Researcher: An arginine projects from a target helix, beside a strip of valines and leucine. The target is a C2H2-type domain-containing protein from Methanomicrobiales: MKAEQSDPKTHRPVVEIGTRESALCTICNVGTALERLHEVRKHVRGDHKRRLDDVAVVLRVVALEAQAMYAISDEEARAALRRERPGGG

The binder is an antibody Fv, numbered sequentially along each chain, and starts as: VH: QVQLQQSGPRLVRPSQTLSLTCAISGDSVSSLGSFWSWIRQSPSRGLEWLGRTYYLGSWRNYYAVSVKSRITVNPDTSRNQFTLQLNSVTPEDTALYYCARDDLGDNLSLYFQYWGQGTLVTVSS VL: QSALTQPASVSGSPGQSITISCTGTSSDVRDLASASWYQQHPDKAPKVLLYDVSKRPSGVSSRFSGSKSGNTASLTISGLQAEDQADYHCSSSDSSGLDVFGGGTKLTVL

The predicted pose of the binder on its target:
């Protein structure tokens, strides 16, 4: 459950922006995007692989900034990047 | 091949601003995935990372807590260089100053792959 | 007061293996999973040996290896050679994602 204070009548969840949990979600989403990008990369020509690699750099920097902003440990960030859920694997 | 060439004065008076320049060849200061740091070294404190700038749609800056109130790291795209400004220096700022290009590791980490030649700055009356 | 503690000096004879430790000494240091190591000869800039604990950039000898256990990262130099005599520095991120260095280790080759 993303937010404890979601109002089911309005169908509008309360999102905790600027939290440690939202930063971990960002890193997790970057991991998903990188995985999809890697799959596409296998099927494109060499000249387009560089463009995809540039996108991958952007994604990794976004995750790096999220980690730094919220003091997320390296082990925790790597687990999130690989989408390995703590305690729920 | 990336090369970093430092320049700047080697003597600065207390309370003045220390300014150093790092000229880049073989890369662009605004290149995606390139990060630009200043590091200093003294006998009493060893190596000390001071701060970093990099471009990702806008310029980002990160500074060590010990100097955060006094430091600015500025990119200059027209000259392909970046500068260190350290305000209100004292003799404790006497050190060998290095610029570096940081690279993003395979995980979410940075390491200092390319280093300038070093500039010894003395803060003294 | 360094957040990363290294021994001040280590020594070894040619052909031996030696290990240099780097230990996080406070909750302000991350878990050392991003540890990097630098070799510095006199009057020269540091040179990266390892990043991400154990990964070697292109051109770095396989005699340099790295590991971590708990809150300690280790640099091992196998087949010690005279040119390995230098200072060695570890680095990692602190709890705020800012970089820190250990105090450095002087390696003497006997």

Modeller: All structures and binding effects here are computed, not measured. Each design is compared with the template, the best design so far.

Researcher: Heavy-chain Y54 hydrogen-bonds to target E65, and heavy-chain L108 rests against target R60, A63 and L81. Is Y54→N with L108→W worth pursuing for binding?

Modeller: No, it is predicted to bind far worse. No reliable pose emerges, so contacts cannot explain the drop or separate the mutations.

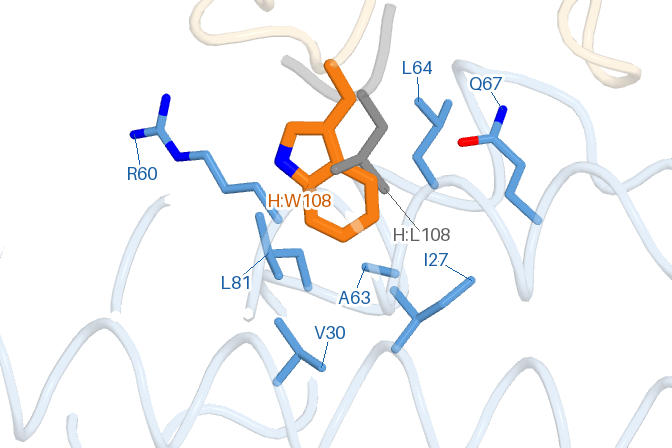
Heavy-chain L108→W near target R60, A63 and L81, with the old side chain gray, the new one orange and target residues blue. These views use one predicted model apiece and draw its polar contacts as dashes; some don't hold up in repeat predictions, and the text doesn't count them.

Researcher: Heavy-chain S30 has no stable contact, while light-chain R30 touches target Q67 and salt-bridges D74. Is heavy-chain S30→T with light-chain R30→G predicted to bind more strongly?

Modeller: No, it appears comparable, and the template stays. Neither new residue holds a contact, and light-chain K68 loses its bridge to target E75, suggesting these salt bridges are dispensable.

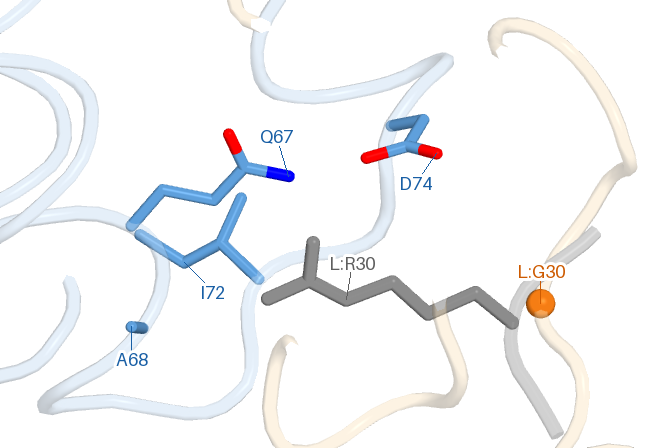
Light-chain R30→G near target Q67 and D74.

Researcher: Heavy-chain F35, in CDR-H1, lies against target L64. Does F35→Y strengthen or weaken the complex?

Modeller: It greatly weakens the predicted complex. The added hydroxyl may be costly to bury beside leucine, but there is no dependable pose to check.

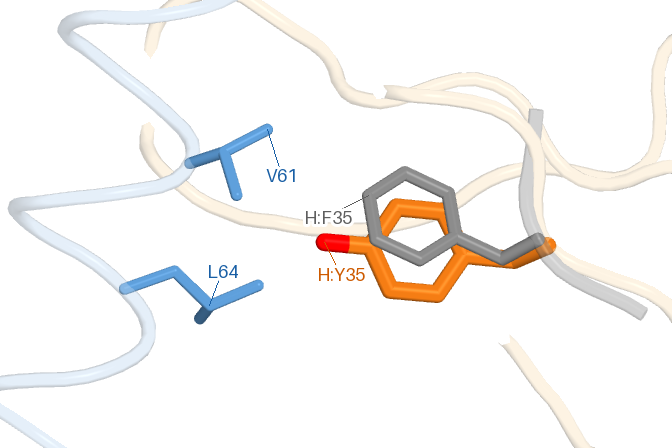
Heavy-chain F35→Y near target V61 and L64.

Researcher: Heavy-chain L56, in CDR-H2, touches target V58 and V61. Is L56→F predicted to improve on the template?

Modeller: Yes, an improvement, and it becomes the template. The ring covers target V61, V62 and E65, probably fitting this helix face more fully. Heavy-chain L104 also gains target V61 and L64, and heavy-chain D106 bridges to target R60, although some contacts elsewhere disappear.

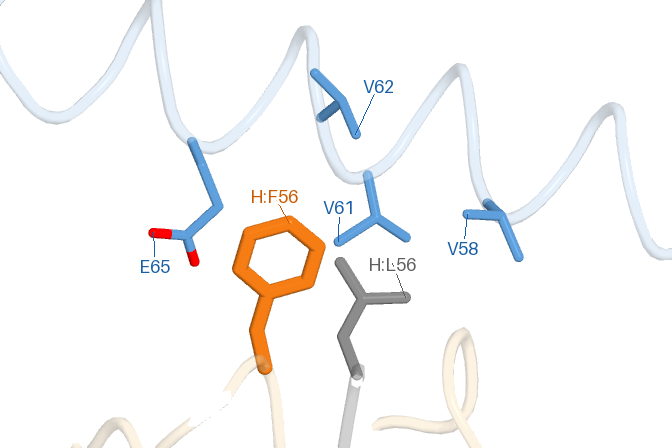
Heavy-chain L56→F near target V58, V61, V62 and E65.

Researcher: With that ring on target V61, V62 and E65, sort heavy-chain F56→N: stronger binder, weaker binder or no change.

Modeller: A much weaker binder, by prediction. Asparagine retains only target V61, and its small polar amide seems a poor cover for valines.

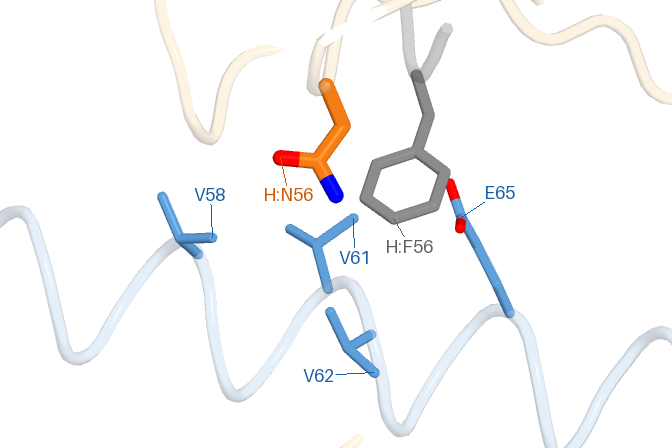
Heavy-chain F56→N near target V58, V61, V62 and E65.

Researcher: In CDR-H3, heavy-chain D106 salt-bridges target R60, and heavy-chain S109 grazes target R78. Tell me if D106→Y with S109→R compromises binding.

Modeller: Yes, predicted binding is compromised. Tyrosine lies against target R60 without pairing its charge, while the new arginine bridges to target D74. The new bridge may not repay the lost one, though neither mutation is tested alone.

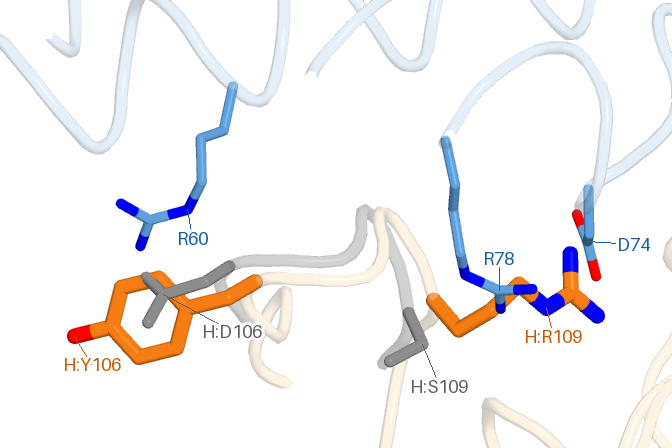
Heavy-chain D106→Y and S109→R near target R60, D74 and R78.

Researcher: Heavy-chain F56 still spans target V61, V62 and E65. Is F56→V worth pursuing?

Modeller: No, it is expected to bind worse. Valine reaches only target V61, and heavy-chain F35 and L104 both lose target L64. Being hydrophobic is apparently insufficient here without reach.

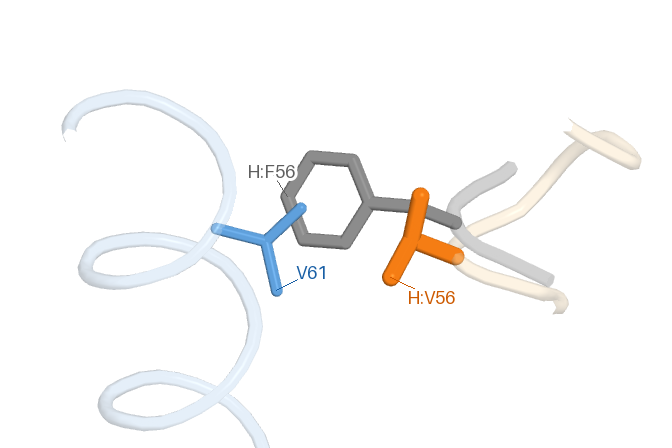
Heavy-chain F56→V near target V61, with the old binder laid onto the new pose.

Researcher: Light-chain D94, in CDR-L3, only brushes target D74. Is D94→E predicted to bind more strongly?

Modeller: No, it appears comparable and is not kept. Glutamate puts its negative charge near target D74, but any repulsion seems minor.

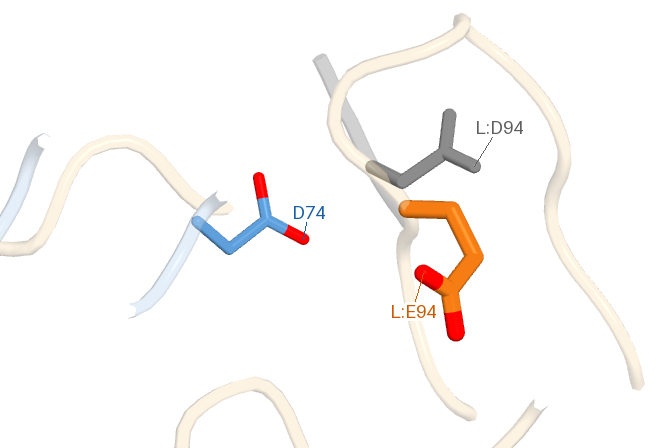
Light-chain D94→E near target D74.

Researcher: Heavy-chain L32, in CDR-H1, contacts target V58, and heavy-chain S109 skims target R78. Does L32→I with S109→Q strengthen or weaken the complex?

Modeller: It strengthens the modelled complex, and both mutations enter the template. Isoleucine still meets target V58 and glutamine hardly reaches target R78, so the contacts leave the gain unexplained.

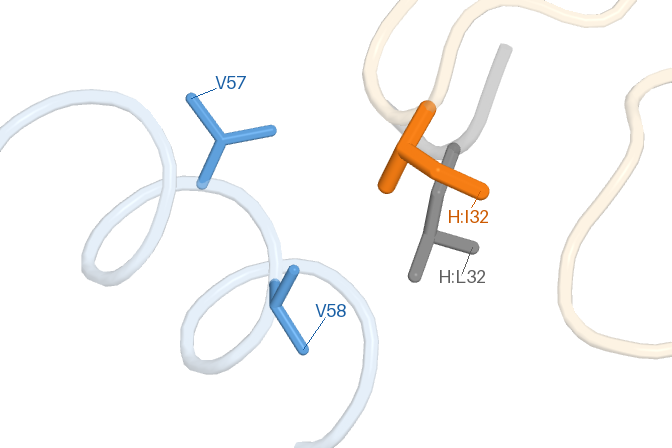
Heavy-chain L32→I near target V57 and V58.

Researcher: Heavy-chain L104 touches target R60, V61 and L64, heavy-chain G105 makes a backbone hydrogen bond to target R60, and heavy-chain Q109 grazes target R78. Are L104→I, G105→S and Q109→S together a predicted improvement?

Modeller: Yes, and this becomes the template. Heavy-chain I104 keeps the same partners, S105 only brushes target R60, and the restored heavy-chain S109 hydrogen-bonds to target R78. That bond or a subtly reshaped loop may help, but the credit belongs to the set.

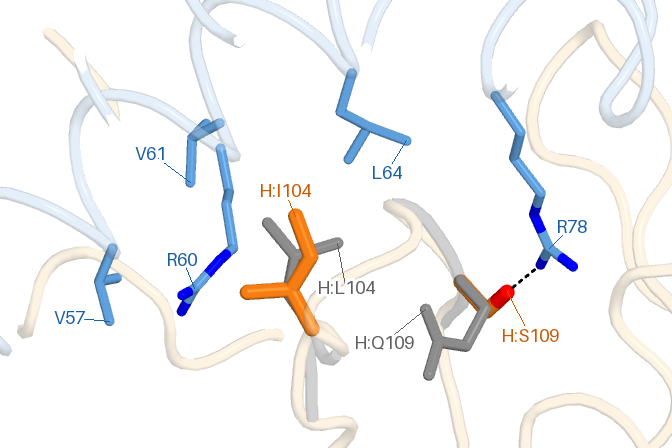
Heavy-chain L104→I and Q109→S near target R60, V61, L64 and R78.

Researcher: Heavy-chain L108 sits among target R60, A63 and L81. Where does L108→Y belong: stronger, weaker or unchanged?

Modeller: Weaker, in the prediction. Tyrosine adds contacts with target L64, Q67 and A77, including a hydrogen bond to the A77 backbone, but heavy-chain S109 loses its bond to target R78. The bulkier ring may displace the loop, so more contact need not mean a better fit.

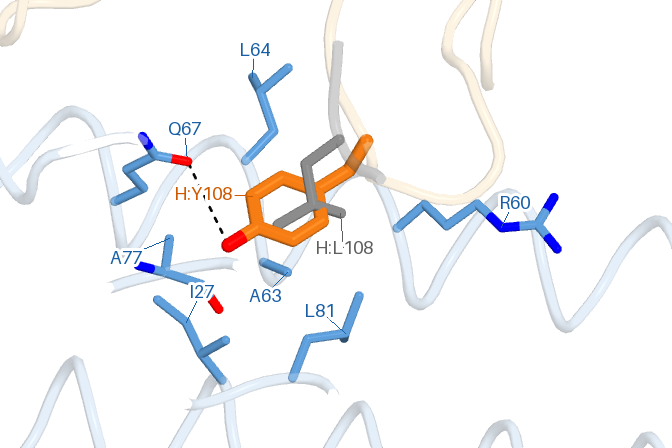
Heavy-chain L108→Y near target R60, A63, A77 and L81.

Researcher: Heavy-chain G33 skims target V57 and V61. Light-chain S34 hydrogen-bonds to target D74, and light-chain S96 brushes target A68 and A71. Tell me if heavy-chain G33→R with light-chain S34→R and S96→V compromises binding.

Modeller: Yes, predicted binding suffers badly. Heavy-chain R33 bridges to target D54, light-chain R34 bridges to target D74, and the valine meets target L64 and A68. However, heavy-chain F35 loses target L64, and target R78 loses hydrogen bonds from heavy-chain S109 and light-chain A33. Together, the larger side chains may disturb the existing fit.

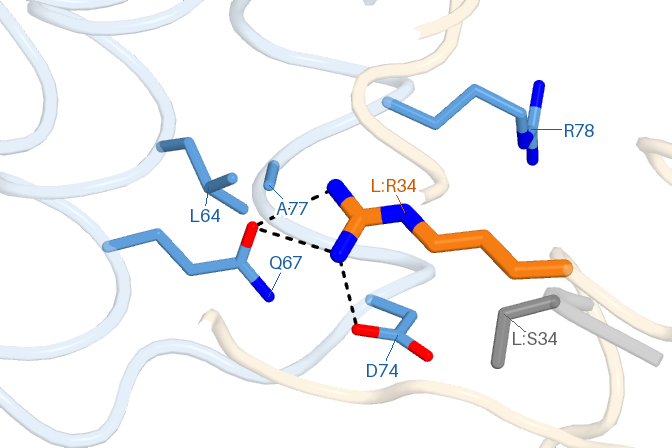
Light-chain S34→R near target Q67, D74 and R78.

Researcher: Heavy-chain G33 grazes target V57 and V61, heavy-chain L108 meets target R60, A63 and L81, and light-chain D52 salt-bridges target R78. Are heavy-chain G33→P and L108→I with light-chain D52→N worth pursuing?

Modeller: No, computed binding is far worse. Proline touches target V57, and isoleucine keeps leucine's partners while adding target L64. Target R78 loses both the salt bridge and its bond to heavy-chain S109, a plausible cause. Yet heavy-chain I32 also loses target V58, and no mutation is isolated.

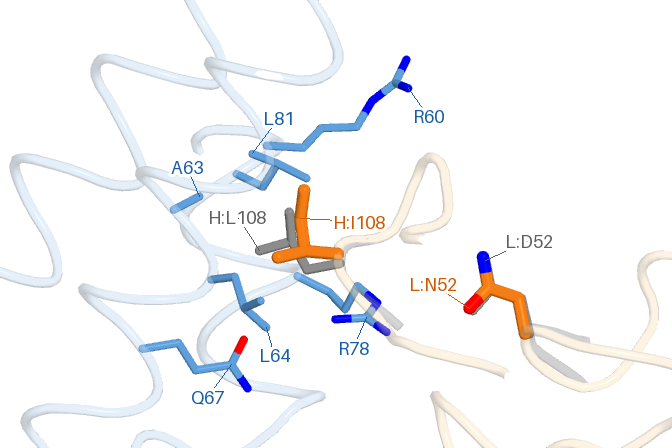
Heavy-chain L108→I and light-chain D52→N near target R60, A63, R78 and L81.

Researcher: Heavy-chain Y54 hydrogen-bonds to target E65, heavy-chain R60 salt-bridges it, and heavy-chain F56 covers it along with target V58, V61 and V62. Is the design with heavy-chain Y54→R, F56→T and R60→M predicted to bind more strongly?

Modeller: No, it appears to bind much more weakly. The new arginine takes over the bridge to target E65, which methionine scarcely reaches, and threonine retains only target V61. Losing the ring probably contributes, given the other small replacements at that position.

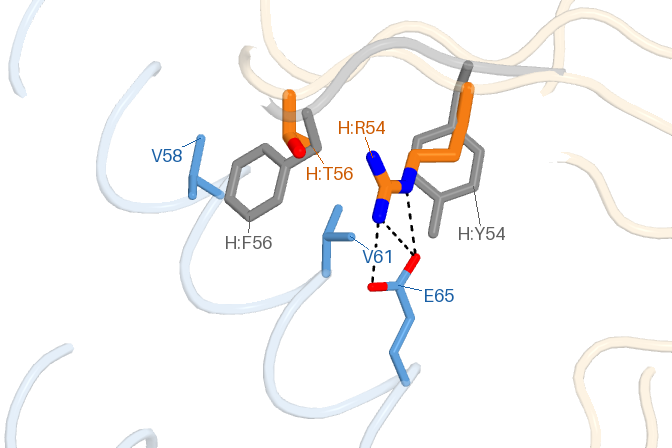
Heavy-chain F56→T and Y54→R near target V58, V61 and E65, with the old binder laid onto the new pose.

Researcher: Light-chain D31, in CDR-L1, sits near the like charges of target D74 and E75 and hydrogen-bonds to the latter's backbone. Does D31→N strengthen or weaken the complex?

Modeller: Neither, as modelled, so the template stays. Asparagine makes no lasting contact, and relief from repulsion may offset the lost hydrogen bond.

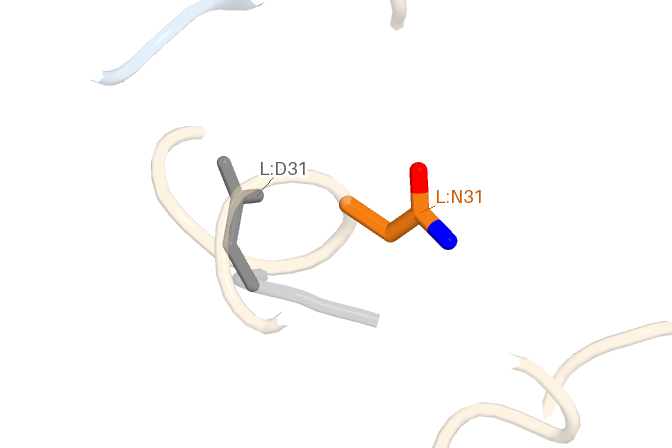
Light-chain D31→N, with the old binder laid onto the new pose and no target residue close enough to draw.

Researcher: Which design is best overall?

Modeller: The one carrying heavy-chain L32→I, L56→F, L104→I and G105→S. Its interface is confidently modelled, and it is predicted to bind far better than the start: VH: QVQLQQSGPRLVRPSQTLSLTCAISGDSVSSIGSFWSWIRQSPSRGLEWLGRTYYFGSWRNYYAVSVKSRITVNPDTSRNQFTLQLNSVTPEDTALYYCARDDISDNLSLYFQYWGQGTLVTVSS VL: QSALTQPASVSGSPGQSITISCTGTSSDVRDLASASWYQQHPDKAPKVLLYDVSKRPSGVSSRFSGSKSGNTASLTISGLQAEDQADYHCSSSDSSGLDVFGGGTKLTVL

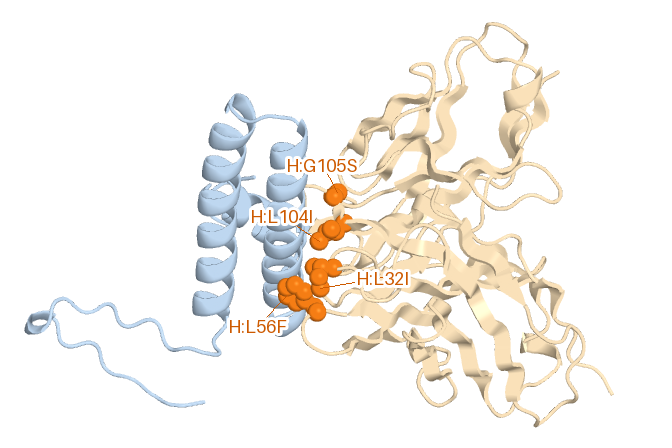
The final complex, with the target pale blue, the binder pale orange and side chains that differ from the start as orange spheres.

Researcher: What does this target want from a binder?

Modeller: The predictions favor hydrophobic cover for the target helix around V58, V61 and L64. The clearest preferences are in the heavy chain: phenylalanine at 56, phenylalanine over tyrosine at 35, and leucine over tyrosine at 108. Isoleucines at heavy-chain 32 and 104 are supported only in combination with other mutations.

Around that core, the favored design pairs target E65 with heavy-chain Y54 and R60, target R60 with heavy-chain D106, and target R78 with light-chain D52 and heavy-chain S109, though these pairings are probed only in groups. Light-chain 30, 31 and 94 appear tolerant of the changes tried. The predictions argue against shrinking heavy-chain 56, stripping the target's arginines of their acidic partners, or adding bulk that makes new contacts at the expense of existing ones.